Edits to a minibinder against archaeal ribosomal protein eL18

The target was the large ribosomal subunit protein eL18, from Archaea.

Target sequence: MTKRTGPTNESTKQIIVSLYHASEKNKVKLWRDIAERLQKSSRIIPSVNLSKIEKYAKNETETIIIPGKLLGDGLITKKITVSSLKASKAAIKKLTACGGKYITLEELIKTNPKGKTTRIMA

Starting binder sequence: ESERRQIRRVLRRIRQQLMEAVRKIRKKKRLSEEEIRELIQIIRDILDVLQELLRTIDPGDRRLIRVIRSLMRMAERVLQELIRRLRRHHQ

Folding the sequences together gives this model.
């Protein structure tokens, strides 16, 4: 966390700070886990395509958290909420077209501060 | 073949989304400007996905193309009604 330069843009740094704060405030290790993953991967941001979500999502009630970028390759038929650091426009459109939802990490912290019914996918 | 099955599932979800939008438009309760704008965005996303599917599927699959075009026509009709409702809010 403090050893070297982390992410290269200020909005990413701000969300990482928000995640650590949310972890302490709500006593939830989830937000810290996400923050640590974002700091570790600042140069090589992990990417998850919709095809992986379609294949591995267990149900339509859990929120999928990507500590990186959501990409739009593949098809999505499941009505799922996805949250990530970044998302392609194509991914968001495919999600909303099938009844799913994309929310930012800040929105997720605000609306689900305890991280209930969530799953990290990377 | 497996991809064709996935596409048919996507189209079913889109049809469900369009039917839900129609149902909301037909309610006696007036839609707020915010609700109308949200629905417009959903319909535009549906049209973009349908257009991409139409561009990428096998042009020989005439049945699938007809379904996609039928949904595009339905989405366009829903979009025009939502735009008409939005204009009424500005009058």
């Amino acid at each position: 966390m403090t050893k070297r330069t982390g992410p290269t843009n200020e909005s990413t740094k701000q969300i990482i700070v928000s995640l650590y704060h949310a972890s302490e405030k709500n006593k939830v290790k989830l937000w810290r886990d996400i923050a640590e993953r974002l700091q570790k991967s600042s140069r090589i941001i992990p990417s998850v395509n919709l095809s992986k979500i379609e294949k591995y999502a267990k149900n339509e009630t859990e929120t999928i958290i990507i500590p990186g970028k959501l990409l739009g390759d593949g098809l999505i038929t499941k009505k799922i909420t996805v949250s990530s650091l970044k998302a392609s426009k194509a991914a968001i459109k495919k999600l909303t077209a099938c009844g799913g939802k994309y929310i930012t990490l800040e929105e997720l912290i605000k609306t689900n501060p305890k991280g209930k019914t969530t799953r990290i996918m990377a | 073949e497996s991809e064709r099955r996935q596409i048919r599932r996507v189209l079913r979800r889109i049809r469900q989304q369009l039917m839900e939008a129609v149902r909301k438009i037909r309610k006696k309760k007036r839609l707020s400007e915010e609700e109308i704008r949200e629905l417009i965005q959903i319909i535009r996303d549906i049209l973009d996905v349908l257009q991409e599917l139409l561009r990428t599927i096998d042009p020989g699959d005439r049945r699938l193309i007809r379904v996609i075009r039928s949904l595009m026509r339905m989405a366009e009709r829903v979009l025009q009604e939502l735009i008409r409702r939005l204009r009424r809010h500005h009058q």

Every structure here was predicted, and every judgment about binding was drawn from those predictions without any measurement.

1. The first variant carried D45A, in binder helix 2, where the aspartate had rested against target K93. The edit was predicted to be advantageous, and the variant replaced the starting design as the parent, the running best on which further edits were made. A45 kept the contact with K93 and also met target T96. The aspartate had formed no salt bridge with the lysine, so alanine probably spared the cost of partly burying a charge, while also suiting the helix.

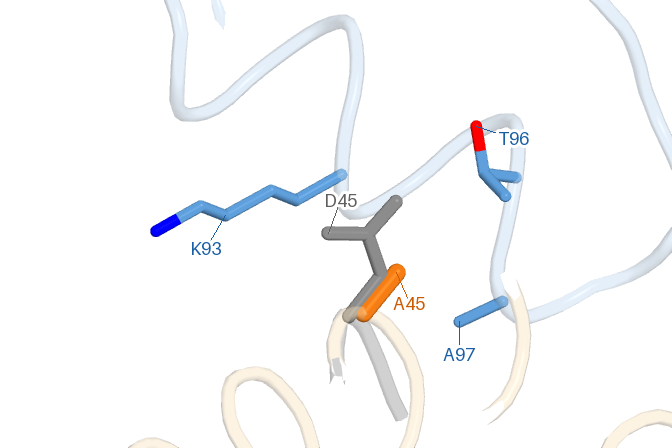
Binder edit D45A beside target K93, T96 and A97, with the old side chain in gray, the new one in orange and target residues in blue. Dashes in these pictures mark polar contacts in a single prediction; some don't hold up in repeat predictions, and the text doesn't count them.

2. I42N/V67T made two hydrophobic binder residues polar. I42, in helix 2, had touched target T96, while V67, in helix 3, had no consistent contact with the target. The calculation disfavored the pair. N42 still reached T96, but binder Q17 lost its hydrogen bond to that residue's backbone. Poorer packing at the interface or a less stable helix 3 could have been responsible, and the two edits could not be separated.

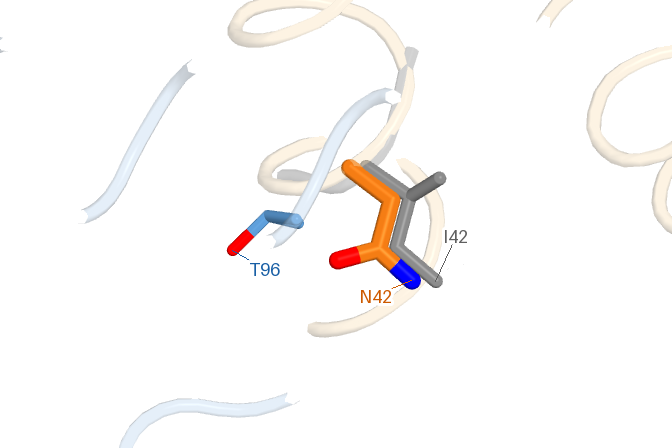
Binder edit I42N next to target T96.

3. D48R reversed the charge of a helix 2 residue that had lain against target K93 and formed a salt bridge with it. By the model, this variant was far less likely to bind than the parent. It could not be placed reliably on the target. The likely cause was that arginine turned an attraction to the lysine into a repulsion.

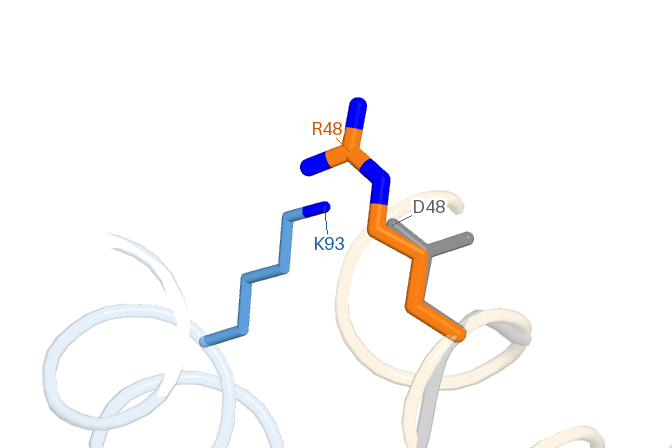
D48R near target K93, with the variant laid onto the parent's pose.

4. R13F changed a helix 1 arginine that had made a salt bridge with target E60, donated a hydrogen bond to the backbone of target T77 and touched target C98. The variant was far inferior by the score. The binder shifted, with F13 lying against target A97, C98 and G99. Binder R9 took over the pairing with E60, and binder Q17 lost its hold on target T96 and C98. A rigid ring with no polar groups apparently could not stand in for a flexible, positively charged side chain.

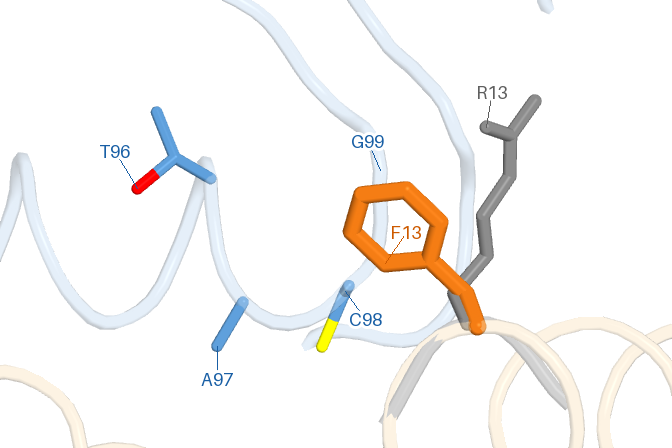
R13F with target T96, A97, C98 and G99, the parent binder being laid onto the new pose.

5. I7S put a small polar residue in helix 1, where the isoleucine had only grazed target L75. The edit was predicted to be damaging. Serine grazed L75 as well, so the contacts did not explain the result. The isoleucine may have mattered for packing within the binder.

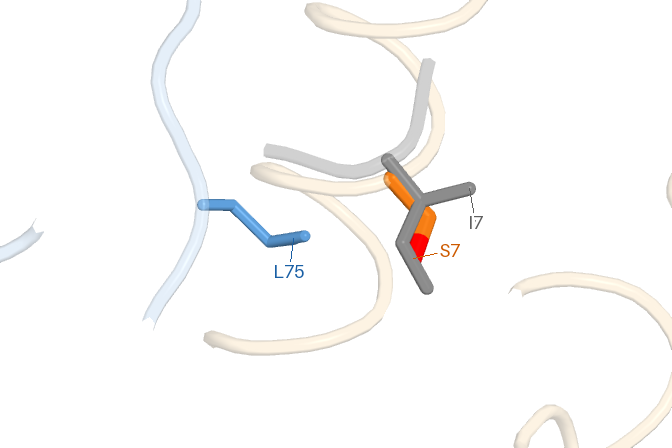
Binder edit I7S and target L75.

6. L53K introduced a charge in helix 2, at a leucine that had made only marginal contact with target L75. The calculation strongly disfavored it. K53 remained at the fringe of L75, while binder V10 lost its contact with target C98 and gained one with target T77. These changes seemed small for so large a penalty, which suggested that lysine was poorly accommodated in a hydrophobic spot supporting the binder's helices.

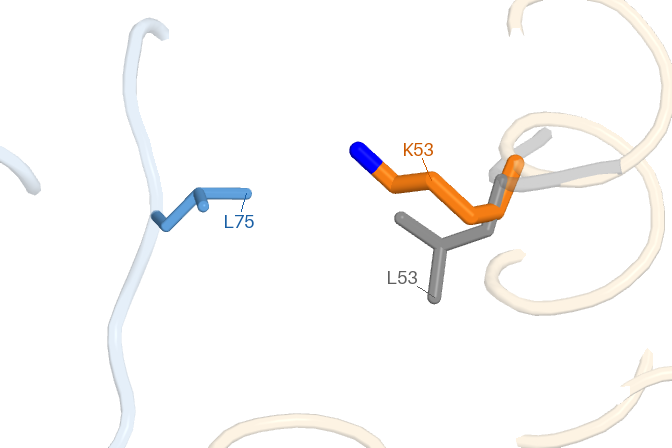
Binder edit L53K and target L75.

7. In helix 1, Q17E replaced an amide that had hydrogen-bonded to the backbone of target T96 and lain against target C98 and G99. This variant was inferior to the parent by the score. E17 stayed against C98 and G99, but the hydrogen bond disappeared, as did the contact between binder V10 and C98. Charged glutamate cannot donate a hydrogen bond to a backbone carbonyl, which plausibly explained why a residue of nearly the same shape fell short.

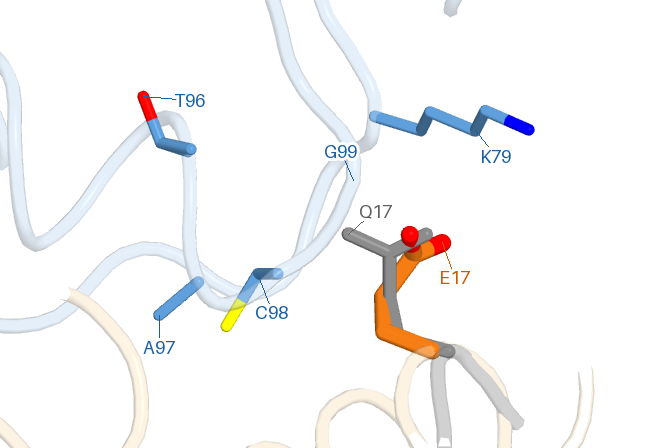
Binder edit Q17E among target K79, T96, A97, C98 and G99.

8. I7V/I42L exchanged two binder isoleucines for other aliphatic residues. I7 had brushed target L75, and I42 had sat against target T96. The model rated the variant less likely to bind. Both new residues kept those contacts, but binder V10 parted from target C98 and binder Q17 lost its hydrogen bond to T96. Neither edit could be blamed alone, although the result suggested that side-chain shape mattered at one or both positions, beyond hydrophobicity.

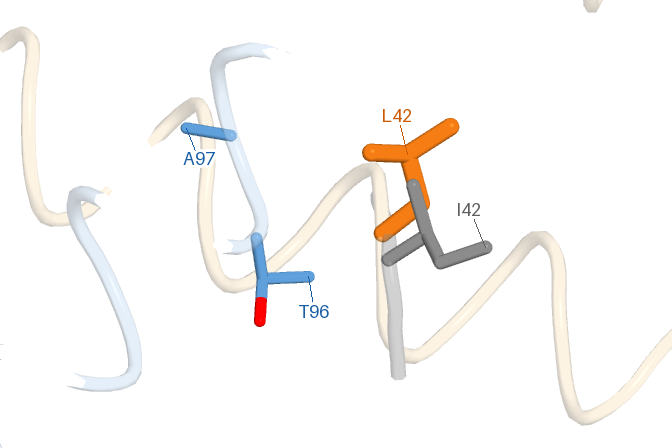
Binder edit I42L beside target T96 and A97.

9. Q17F placed an aromatic ring where the binder's glutamine had bonded to the target T96 backbone and touched target C98 and G99. It was predicted to be severely damaging, and no dependable bound arrangement emerged. Like glutamate, phenylalanine could not donate the hydrogen bond, and its added bulk probably fitted badly against this stretch of target backbone.

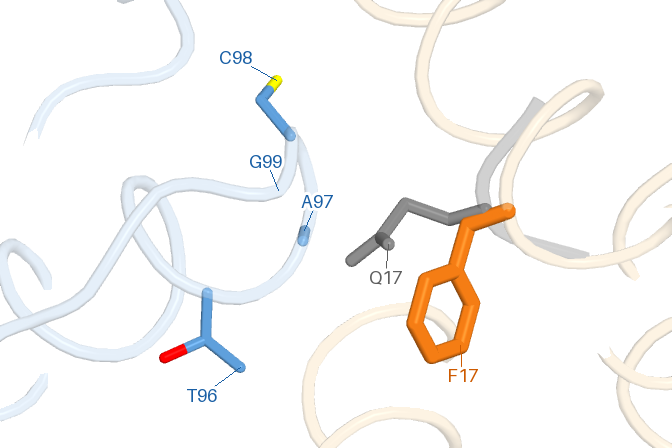
Q17F near target T96, A97, C98 and G99, with the variant laid onto the parent's pose.

10. I14Y enlarged a helix 1 residue that, in the parent, had scarcely reached target A97. The calculation favored the edit, and it joined D45A in a new parent. Y14 settled against A97, as did binder A45. Binder R13 gained a hydrogen bond to the target C98 backbone, and binder I42 met target G99. In exchange, R13 lost its salt bridge with target E60, and binder R9 and V10 drew away from target T77 and C98, respectively. The ring probably filled space left open beside the small alanine, outweighing those losses.

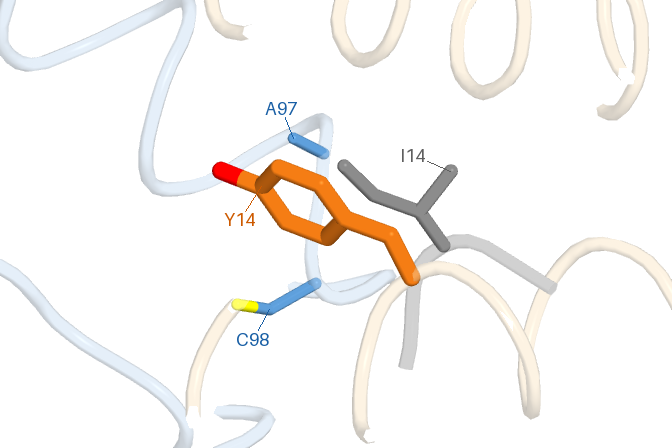
Binder edit I14Y beside target A97 and C98.

11. V49I added a carbon to a helix 2 valine that had leaned on target K94. The edit was predicted to be tolerated, with no clear gain, and was not carried forward. I49 touched both target K93 and K94, and binder I42 picked up target A97. There seemed to be room for a slightly larger aliphatic group along the lysines, though the added contacts brought no evident benefit.

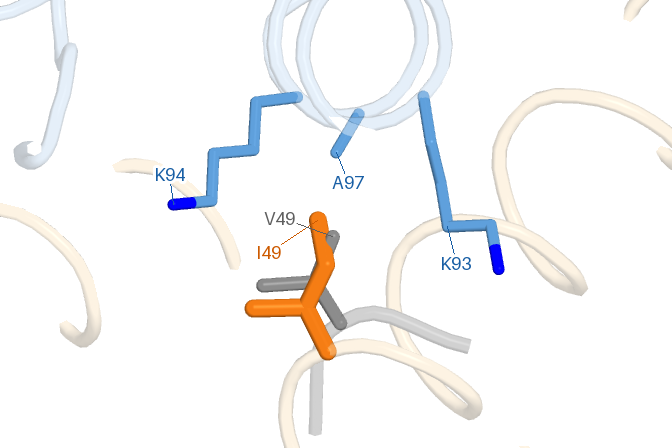
Binder edit V49I with target K93, K94 and A97.

12. R9A shortened a helix 1 arginine that by then had only a glancing contact with target T77. By the score, the variant was level with the parent, which was retained. A9 had a similarly faint contact with T77, so neither the length nor the charge of arginine appeared to contribute much in this parent.

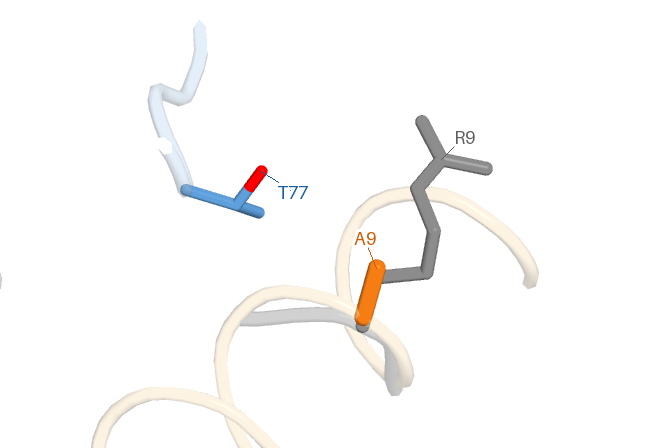
Binder edit R9A and target T77.

13. R9D/V49D put aspartates in binder helices 1 and 2, where R9 had skimmed target T77 and V49 had rested on target K94. The variant was much less likely to bind, by the model, which found no convincing placement for it. An acid near lysines might seem attractive, but the valine had probably used their hydrocarbon stems, where a carboxylate fits poorly. The tolerance of R9A cast suspicion on V49D, although a negative charge at binder position 9 was not tested alone.

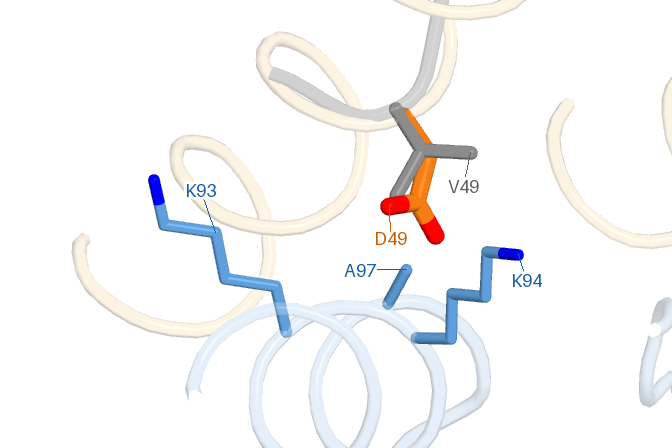
V49D near target K93, K94 and A97, with the variant laid onto the parent's pose.

14. V49W changed the same binder valine, the neighbor of target K94, to tryptophan. The calculation heavily disfavored this variant and left its position on the target uncertain. Since isoleucine had been accepted, the likeliest reading was a size limit, with the indole too large to fit between helix 2 and the target.

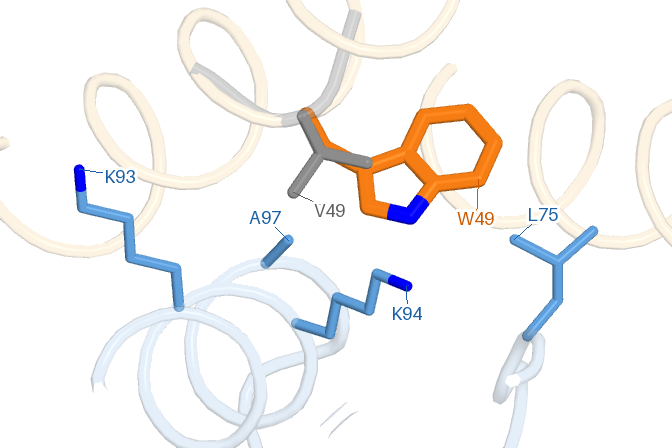
V49W near target L75, K93, K94 and A97, with the variant laid onto the parent's pose.

15. I46F brought a ring to a helix 2 position where isoleucine had pressed against target A97. The score placed it far below the parent. F46 still touched A97, but binder A45 no longer did, binder I42 left target G99, and binder R13 lost its hydrogen bond to target C98. R13 regained its salt bridge with target E60 and binder V49 reached A97. The contacts gained with I14Y were thus undone, perhaps because another ring crowded the space around A97.

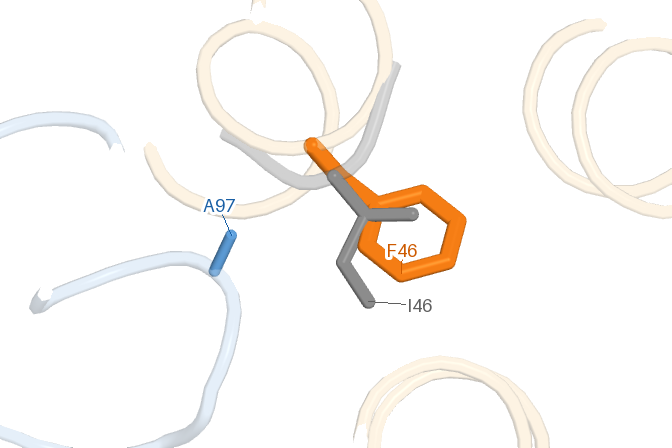
Binder edit I46F beside target A97.

16. D48P substituted proline for the helix 2 aspartate that had lain alongside target K93 in a salt bridge. The edit was predicted to be damaging. P48 hardly reached the lysine, and the ion pair was gone. Proline may also have strained the helix, but together with D48R the result pointed to a need for negative charge here.

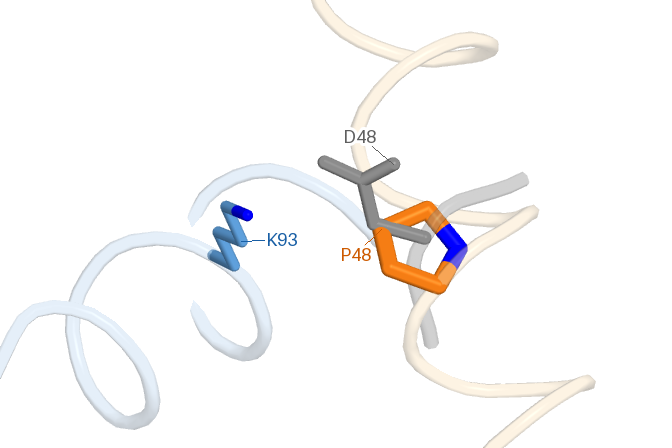
Binder edit D48P and target K93.

17. I46Y put tyrosine in place of the binder isoleucine lying on target A97. By the model, binding became far less likely, and no trustworthy complex was obtained. With both aromatic replacements faring badly, bulk was the probable common cause, and burying a hydroxyl may have added to it. Binder positions 14 and 46 faced the same alanine, yet only 14 appeared to have room for a ring.

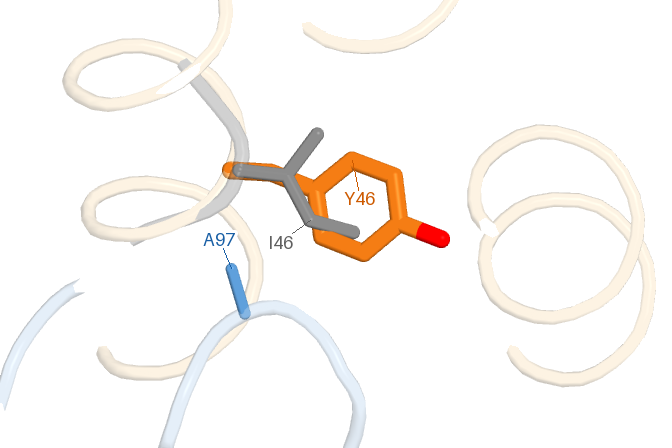
I46Y near target A97, with the variant laid onto the parent's pose.

18. R13K altered the helix 1 arginine that had touched target T77 and C98 and hydrogen-bonded to the backbone of each. The calculation neither favored nor disfavored the edit, and the parent kept its arginine. K13 preserved the packing without the hydrogen bonds, and binder I42 lost contact with target G99. Set beside R13F, this suggested that a long, flexible, positive side chain mattered more than those particular bonds.

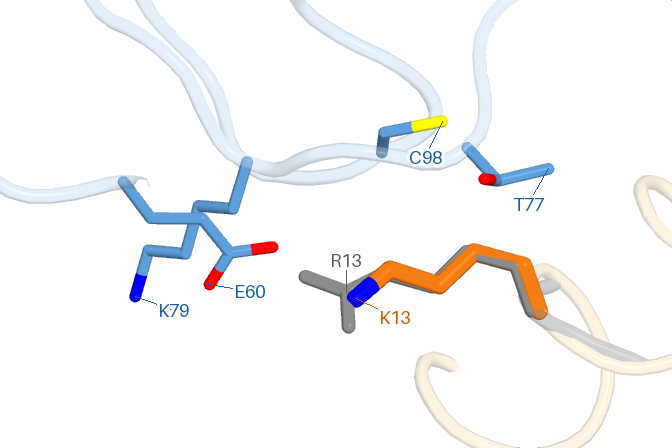
Binder edit R13K among target E60, T77, K79 and C98.

19. Q6F/E38R changed Q6 in binder helix 1, which had only lightly touched target L75, and E38 in helix 2, which had made no lasting target contact. The variant was superior by the score and became the parent. F6 lay against target E54, L75 and T77, and R38 hydrogen-bonded to the backbone of target G99 and G100. Binder R13 recovered its salt bridge with target E60 while giving up its packing against T77 and its hydrogen bond to target C98, and binder I42 left G99. The ring plausibly covered more surface while the arginine satisfied exposed loop carbonyls, but the gain could not be assigned to either edit alone.

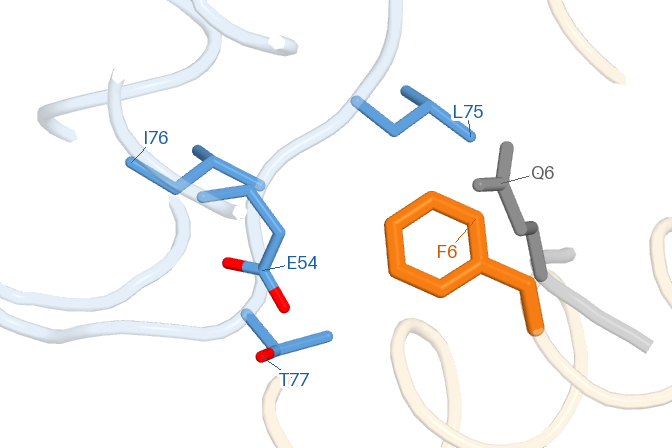
Binder edit Q6F with target E54, L75, I76 and T77.

The best design overall was this last parent, Q6F/I14Y/E38R/D45A. It was far superior to the starting design by the score, and its interface was predicted with confidence.

Final binder sequence: ESERRFIRRVLRRYRQQLMEAVRKIRKKKRLSEEEIRRLIQIIRAILDVLQELLRTIDPGDRRLIRVIRSLMRMAERVLQELIRRLRRHHQ

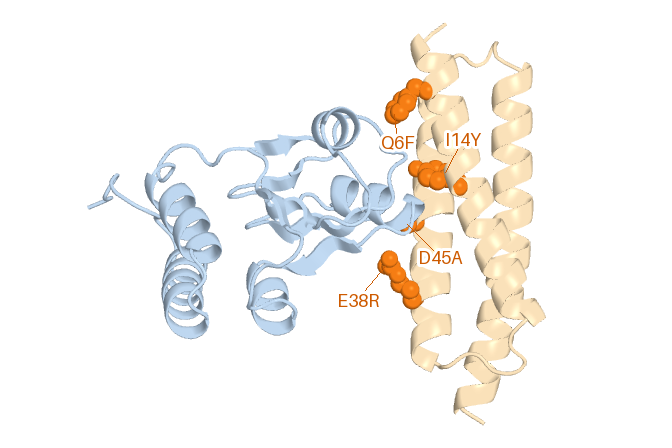
The whole final complex, with the target in pale blue, the binder in pale orange and the side chains that differ from the start as orange spheres.

The predictions favored a binder whose first two helices covered the target's helical stretch from K93 to C98, the glycines just after it, and the loop bearing L75 and T77. On binder helix 2, they preferred an acid at 48 to pair with target K93, a small alanine at 45, isoleucine at 46 against target A97, and valine or isoleucine at 49 along target K93 and K94.

On binder helix 1, they favored tyrosine at 14 over target A97, arginine or lysine at 13 near target T77 and C98, and glutamine at 17. That glutamine outperformed both replacements, although in the final model it retained only its contact with C98. Binder V10 and Q41 also touched the target but were never varied. Phenylalanine at binder position 6 and arginine at 38 were favored as a pair that extended the interface along the target's loops, while position 9 accepted alanine.

The calculations argued against aromatic rings at binder positions 13, 17, 46 and 49, against losing the acid at 48, and against introducing one at 17. Aspartate at 49 and replacements for I42 were also suspect, though seen only in paired edits. Finally, the predictions favored keeping binder I7 and L53 hydrophobic: both made little contact with the target, yet a polar or charged replacement was predicted to weaken binding.